The target was an IS4/IS5 family transposase from Lachnospiraceae, or possibly one domain of it. Its binding site was largely helical, with acidic side chains lying alongside hydrophobic ones.

Target sequence: MTFPETVKTTLWDIIDEMSLSISSFVNNPDKDFLRRRKLDFKKMMRLIISMESGSMNHELLKFFNYDFSAPTSSAFYQQRSKLSVSAFRHLLREFNLNYSRLYRESG

The binder was a nanobody, numbered here sequentially along its chain.

Starting sequence: QVQLQESGGGLVQAGGSLRLSCAASGSTDSRNAMGWYRQAPGKEREFVATIGYYGIAEYADSVKGRFTISRDNAKNTVYLQMNSLKPEDTAVYYCAVSNKRISPLEEDYAYWGQGTQVTVSS

The two are predicted to dock like this:
Amino acid sequence: MTFPETVKTTLWDIIDEMSLSISSFVNNPDKDFLRRRKLDFKKMMRLIISMESGSMNHELLKFFNYDFSAPTSSAFYQQRSKLSVSAFRHLLREFNLNYSRLYRESG
Amino acid sequence: QVQLQESGGGLVQAGGSLRLSCAASGSTDSRNAMGWYRQAPGKEREFVATIGYYGIAEYADSVKGRFTISRDNAKNTVYLQMNSLKPEDTAVYYCAVSNKRISPLEEDYAYWGQGTQVTVSS
Repeated sequence: MTFPETVKTTLWDIIDEMSLSISSFVNNPDKDFLRRRKLDFKKMMRLIISMESGSMNHELLKFFNYDFSAPTSSAFYQQRSKLSVSAFRHLLREFNLNYSRLYRESG
Repeated sequence: QVQLQESGGGLVQAGGSLRLSCAASGSTDSRNAMGWYRQAPGKEREFVATIGYYGIAEYADSVKGRFTISRDNAKNTVYLQMNSLKPEDTAVYYCAVSNKRISPLEEDYAYWGQGTQVTVSS
């Protein structure tokens, strides 16, 4: 596994753990991400950190493997508004704390 | 197959602080949650705090704001910083390792330490 692949795997694993207990990562834990949606907490976080320079609609299609079920940009922005800045702060902090381990594992 | 060794307990005045430590050794999935439970004389063992590998923590309502759980994954060690201690915090404190990545449920904890006594005098 290459270093870029190890970085992605680690980021996904952090997000997986966060998705098991999202109350501190959303703006309104009493209602945000409680209903089943195409863009749940895990997918939102993965999508946001995976985005490249394409349009929002293109990035959504790409993330959903060009499936007709891909959500609209409007759905994305609605769900994005529910994420707290603490979600991204936590992801960055935990990624940085694990950086040296990532380097050794990729070698 | 997993051994847990608590340390850091003792006697402290109300309002004081203690830091508990628990080192895990042996064969286990290091990504599982680690946590602290406590048992006061004559009471059932109760949840105190749990922490996931990536630092997501949950606390019992009775300790929120006063206790902080943390872990050092390189040392496979979990800590409990206990501030503003009260006489009702007096208990034997148990370190535990879950078979789940995150859980406050006692039934999800497979490995338990022998406990360390914390006594808070008024």

In the starting model, the binder's Arg31 (CDR1) formed a salt bridge with the target's Asp13. From CDR2, Tyr53, Tyr54 and Ile56 gathered around the target's Glu17, while Glu58 hydrogen-bonded to its Ser21. Arg101 and Ile102 of CDR3 completed the interface. All structures and binding changes described here came from computation, and none was measured at the bench. Each mutant was built on the best design up to that point, the baseline, and compared with it.

The binder was first modified with isoleucine in place of Arg31 and glutamate in place of Tyr54, and its predicted affinity fell sharply. The mutant could not be placed reliably on the target. Arg31 had paired with the target's Asp13, and Tyr54 had hydrogen-bonded to Asp13 while lying against Ile14, Glu17 and Glu94. Removing a positive charge and adding a negative one probably suited this acidic surface poorly, though the two effects could not be separated.

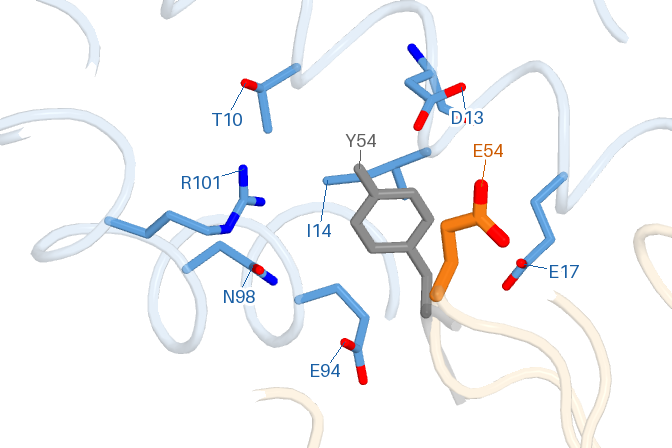
Glutamate in place of Tyr54, overlaid on the earlier pose near the target's Asp13, Ile14, Glu17 and Glu94, with the old side chain gray, the new one orange and target residues blue. In every panel, a dashed line is a polar contact in that particular model; the discussion ignores those that don't recur across predictions.

Phenylalanine in place of Ile56, together with tyrosine in place of Ile102, was predicted to be highly detrimental to binding. No dependable pose emerged. Ile56 had rested against the target's Glu17, Met18 and Phe25, and Ile102 against Glu17 and Ser21. Either ring might have been too bulky.

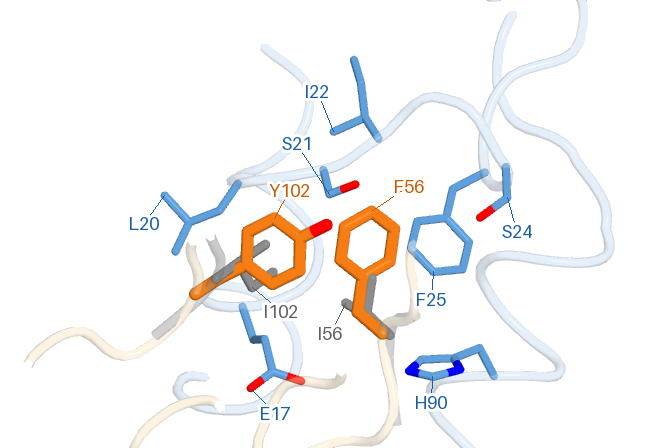
Phenylalanine in place of Ile56 and tyrosine in place of Ile102, overlaid on the earlier pose near the target's Glu17, Ser21 and Phe25.

Against the baseline, tyrosine in place of Ile56 lost heavily on predicted binding. This mutation alone left the pose uncertain, suggesting that the space by the target's Met18 and Phe25 could not take a large ring.

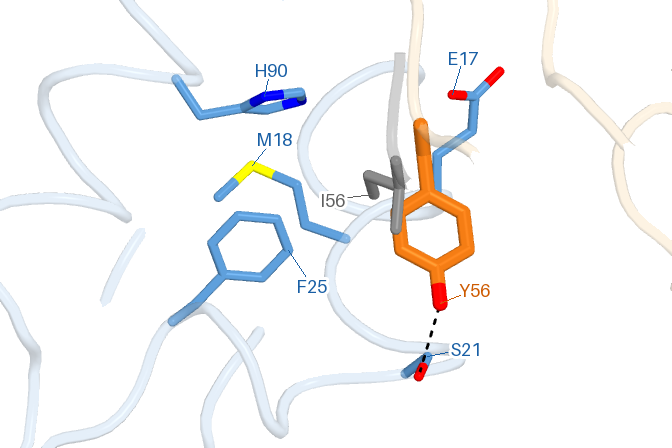
Tyrosine in place of Ile56, with the target's Glu17, Met18 and Phe25.

My reading of the prediction was that lysine in place of Tyr54 greatly weakened binding. The complex could no longer be modelled with confidence. A positive charge might seem apt near the target's Asp13 and Glu17, but a flexible lysine presumably could not replace a broad ring that both covered Ile14 and hydrogen-bonded to Asp13.

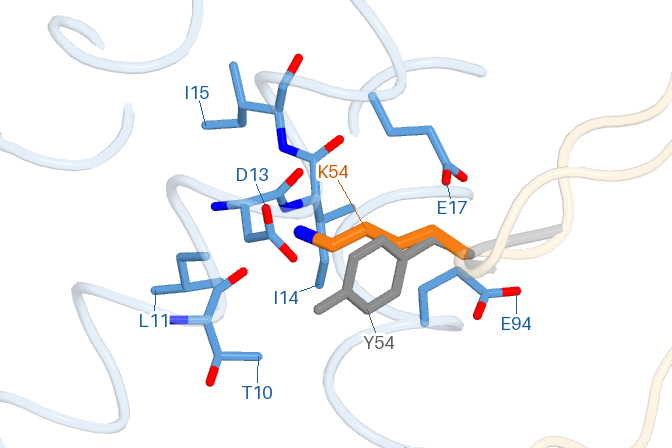
Lysine in place of Tyr54, overlaid on the earlier pose near the target's Asp13, Ile14 and Glu17.

Phenylalanine in place of Ile56 was then examined alone, and computed binding was much diminished. As with tyrosine, the binder found no convincing position, which pointed to the ring rather than the hydroxyl as the difficulty. This mutation could by itself have accounted for the earlier loss alongside Tyr102.

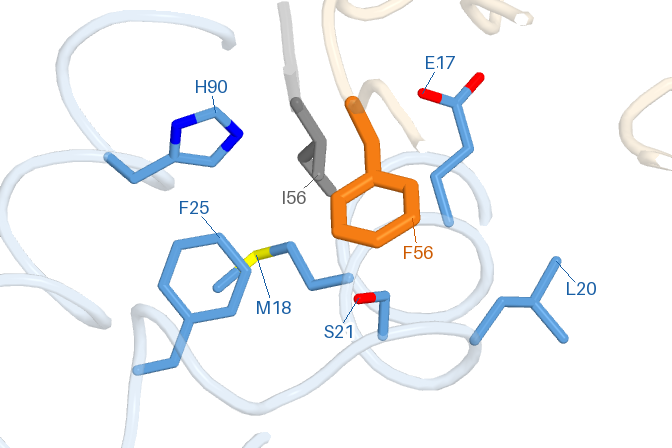
Phenylalanine in place of Ile56, with the target's Glu17, Met18 and Phe25.

With lysine in place of Arg31 and leucine in place of Ile102, the binder was expected to bind more tightly. Lys31 kept the salt bridge to the target's Asp13, while Leu102 left Glu17 and Ser21 for Leu20, a natural hydrophobic partner. Elsewhere, the backbones of the binder's Gly55 and Ile56 gained hydrogen bonds to Glu17, and its Arg101 gained one to the Asp13 backbone. The loops seemed to have seated better, though neither mutation could be credited alone. Both were carried into the new baseline.

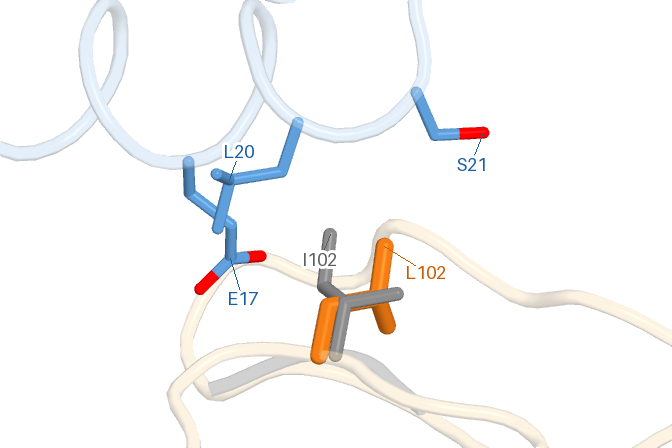
Leucine in place of Ile102, with the target's Glu17, Leu20 and Ser21.

When asparagine was put in place of Ile56, predicted affinity dropped steeply. Asn56 added a hydrogen bond to the backbone of the target's Glu17 and still touched Phe25, but gave up Met18 and His90. The binder's Arg101 also lost its salt bridge to Glu17 and its bond to the Asp13 backbone, and Tyr54 lost contact with the target's Glu94. The amide apparently made its own bond at the expense of the surrounding network.

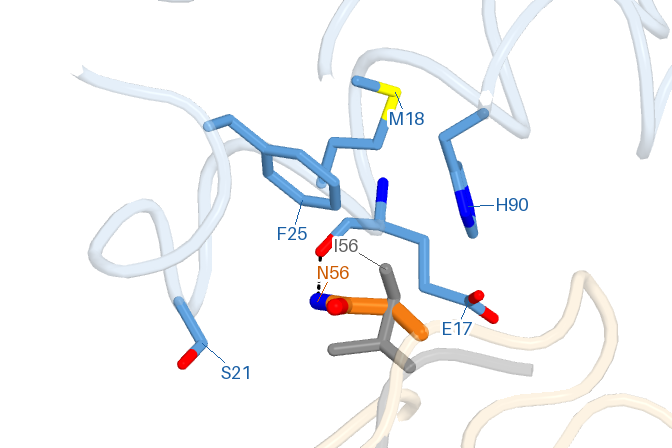
Asparagine in place of Ile56, with the target's Glu17, Met18, Phe25 and His90.

For modelled binding, proline in place of the binder's Arg101 was roughly neutral. That was surprising, since the salt bridges to the target's Asp13 and Glu17 disappeared, as did the hydrogen bond between the binder's Tyr54 and Asp13. Pro101 instead leaned on the target's Leu20, and this hydrophobic contact may have compensated. The baseline kept arginine.

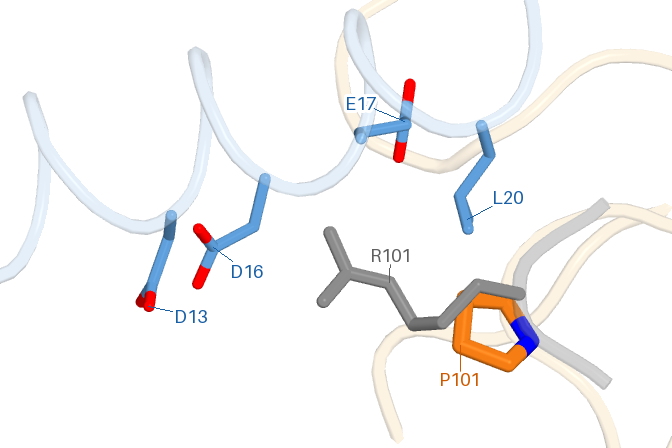
Proline in place of the binder's Arg101, with the target's Asp13, Glu17 and Leu20.

Leucine in place of Tyr53, combined with serine in place of Ile56, likely tied with the baseline on predicted binding. Leu53 preserved the backbone hydrogen bond to the target's Glu17, which needed no particular side chain. Ser56 surrendered Met18, Phe25 and His90 but offered its hydroxyl to Glu17. The binder's Arg101 also settled against Glu17, while Tyr54 parted from the target's Glu94. Polar gains may have balanced the lost packing, and neither mutation was retained.

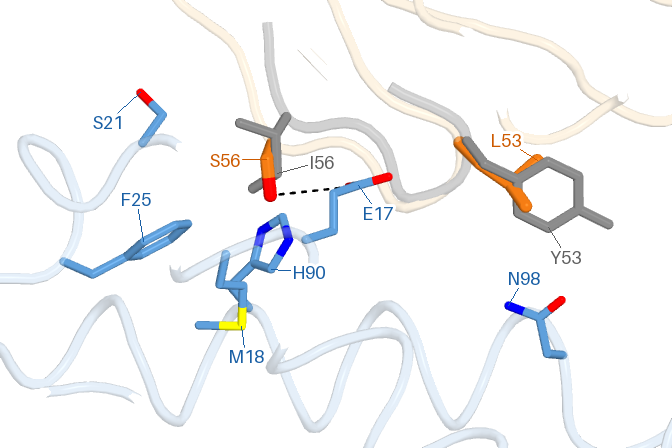
Serine in place of Ile56 and leucine in place of Tyr53, with the target's Glu17, Met18, Phe25 and His90.

I took tyrosine in place of Gly55, with methionine in place of Leu102, to weaken binding severely, going by the prediction. Met102 kept the target's Leu20 and added Ser21. Tyr55 reached the target's Glu94, but the backbone hydrogen bonds from binder positions 55 and 56 to Glu17 were lost. I suspected that the loop needed glycine's conformational freedom, although the pairing left that unproven.

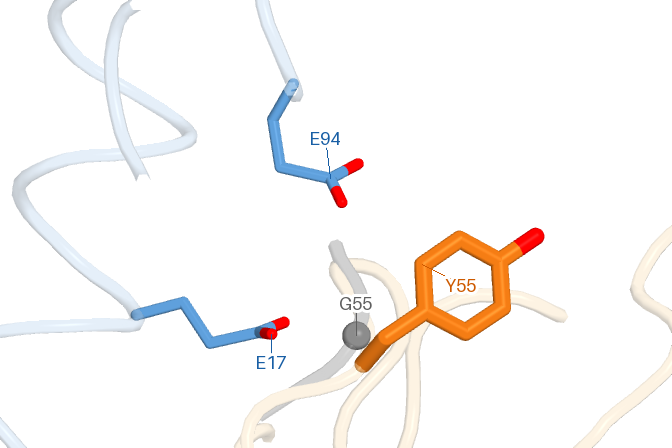
Tyrosine in place of Gly55, with the target's Glu17 and Glu94.

Next came phenylalanine in place of Leu102, which left computed binding essentially unaffected. The ring covered the target's Leu20 and Ser21, while the binder's Ile56 lost its backbone hydrogen bond to Glu17. Position 102 evidently had room for an aromatic side chain but drew no net benefit from it, and leucine stayed.

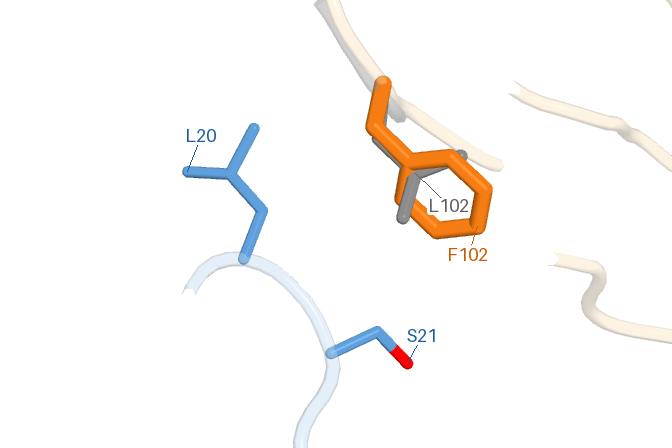
Phenylalanine in place of Leu102, with the target's Leu20 and Ser21.

With phenylalanine in place of Tyr53 and glutamine in place of Ile56, the binder was expected to bind far less tightly. Its placement was too uncertain for contacts to be read. Tyr53 had met the target's Glu17 through its backbone, so glutamine seemed the likelier cause, particularly after the asparagine result, but it was not tested alone.

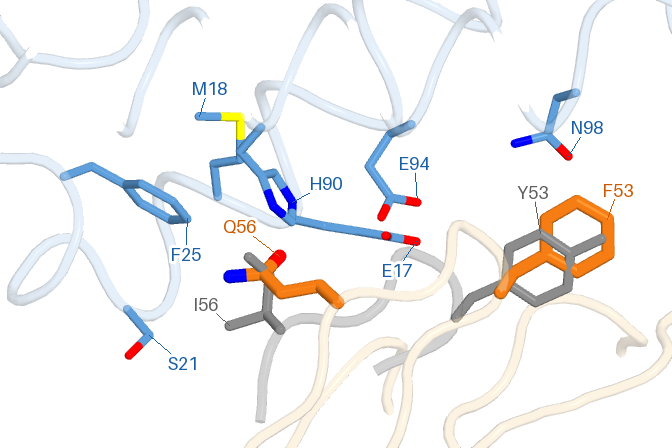
Glutamine in place of Ile56 and phenylalanine in place of Tyr53, with the target's Glu17, Met18 and Phe25.

The binder was then given glycine in place of Tyr54 and isoleucine in place of Leu102, and its predicted affinity fell a long way. No trustworthy complex resulted. Isoleucine had been compatible with the starting pose, so the larger cost probably came from deleting the ring that lay across the target's Asp13, Ile14 and Glu17.

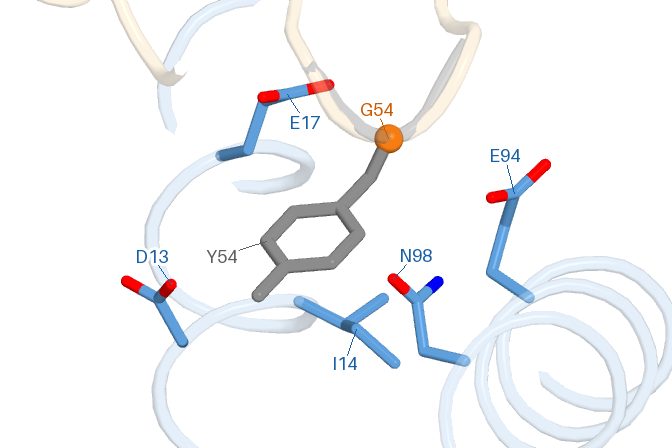
Glycine in place of Tyr54, overlaid on the earlier pose near the target's Asp13, Ile14 and Glu17.

Lysine in place of Tyr54, paired with histidine in place of Gly55, was strongly detrimental to modelled binding. Both original residues had made backbone hydrogen bonds to the target's Glu17, and the mutant had no well-defined pose. Since lysine alone had done similar damage on the starting design, little could be learned about histidine.

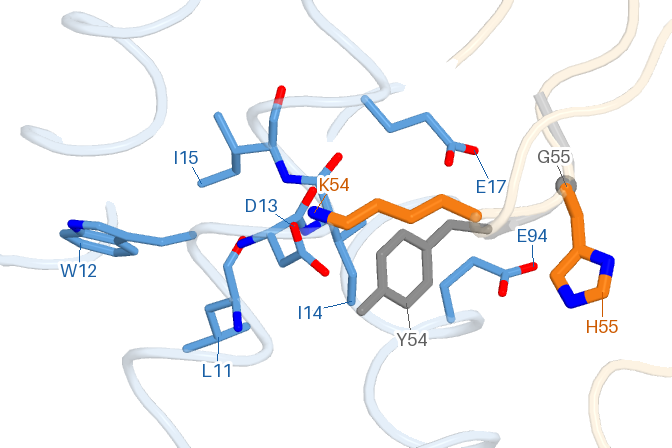
Lysine in place of Tyr54 and histidine in place of Gly55, overlaid on the earlier pose near the target's Asp13, Ile14 and Glu17.

Against the baseline, threonine in place of Ile56 won on predicted binding. Thr56 kept the backbone hydrogen bond to the target's Glu17 and added one from its side chain, retaining contact with Phe25 while releasing Met18 and His90. The binder's Arg101 also came to rest against Glu17. Threonine seemed to combine serine's hydroxyl with some of isoleucine's branched, nonpolar shape. This mutant became the baseline.

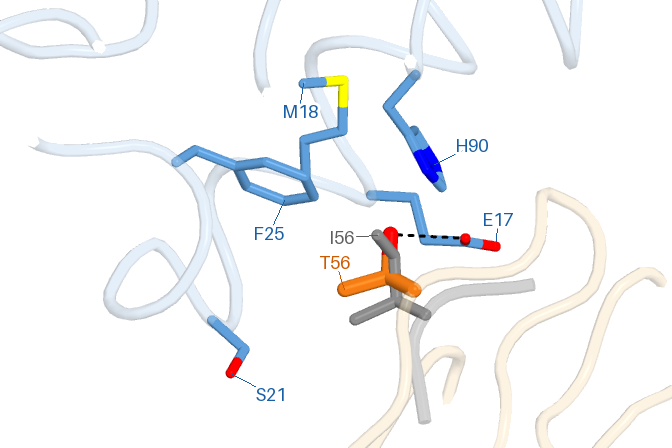
Threonine in place of Ile56, with the target's Glu17, Met18, Phe25 and His90.

My interpretation was that arginine in place of Tyr53, with histidine in place of the binder's Arg101, greatly weakened predicted binding. The binder shifted on the target, neither new residue held a consistent contact, and Tyr54 lost its hydrogen bond to the target's Asp13. Both positions had tolerated other substitutions, and the contacts did not reveal which mutation drove the move.

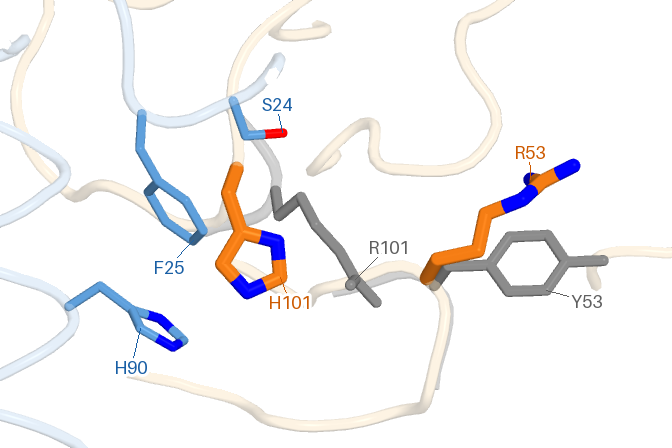
Histidine in place of the binder's Arg101 and arginine in place of Tyr53, with the earlier binder overlaid on the new pose near the target's Ser24, Phe25 and His90.

Lysine in place of Glu58 was examined, and computed binding was about unchanged. Glu58 had hydrogen-bonded to the target's Ser21, whereas lysine only grazed it. Such tolerance of a charge reversal suggested that this contact contributed little. Glutamate was kept.

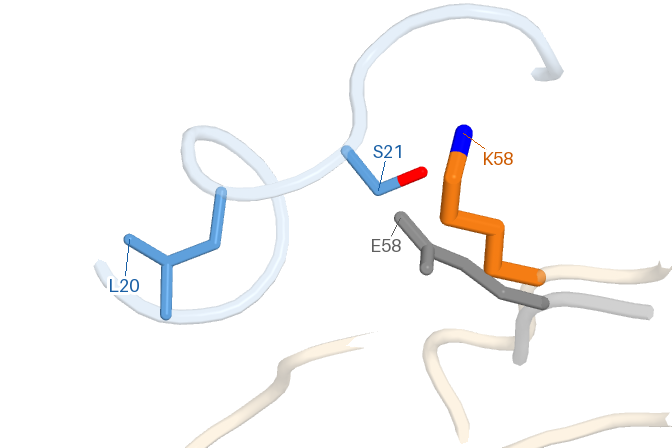
Lysine in place of Glu58, with the target's Leu20 and Ser21.

With phenylalanine in place of Thr56, the binder was expected to bind much less tightly. The hydroxyl that had bonded to the target's Glu17 was gone, and once again a ring at this position left the pose unresolved.

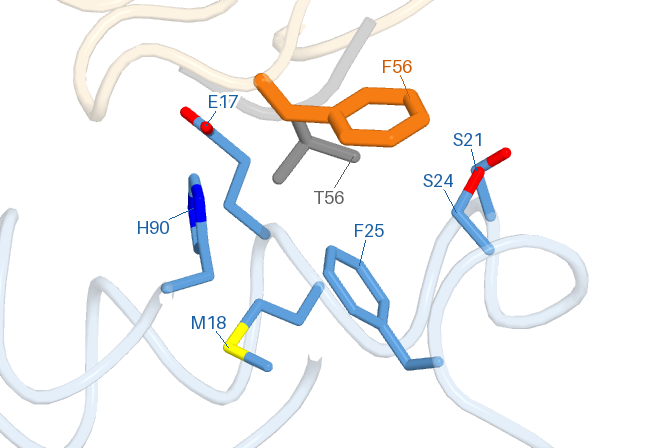
Phenylalanine in place of Thr56, with the target's Glu17, Met18 and Phe25.

The best design overall therefore carried Lys31, Thr56 and Leu102. It was predicted to bind far better than the starting nanobody, although its modelled interface was only moderately confident.

Final sequence: QVQLQESGGGLVQAGGSLRLSCAASGSTDSKNAMGWYRQAPGKEREFVATIGYYGTAEYADSVKGRFTISRDNAKNTVYLQMNSLKPEDTAVYYCAVSNKRLSPLEEDYAYWGQGTQVTVSS

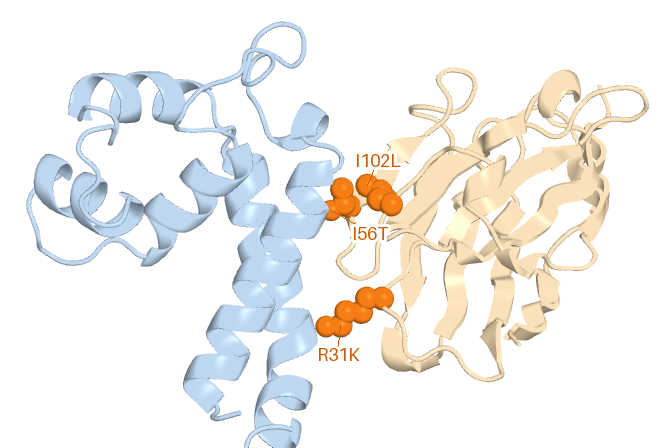
The final complex, with the target pale blue, the binder pale orange and the side chains that differ from the start as orange spheres.

Taken together, the predictions favored a binder organized around the target's Glu17, with the CDR2 backbone from positions 53 to 56 hydrogen-bonding to it. They favored tyrosine at binder position 54, covering the target's Ile14 and bonding to Asp13, and every mutant that replaced it fared badly. Glycine at 55 looked safest, although it was never changed alone. Position 56 did best with a small, branched, hydroxyl-bearing side chain that could reach both Glu17 and Phe25 of the target. Around this core, the best models had a positive charge at binder position 31 facing Asp13 and a hydrophobic residue at 102 against Leu20, with lysine and leucine favored as a pair. Binder positions 58 and 101, and probably 53, allowed more freedom than their contacts implied. What the predictions argued against was removing the ring at 54, putting an aromatic or amide side chain at 56, or crowding the loop that held the target's Glu17.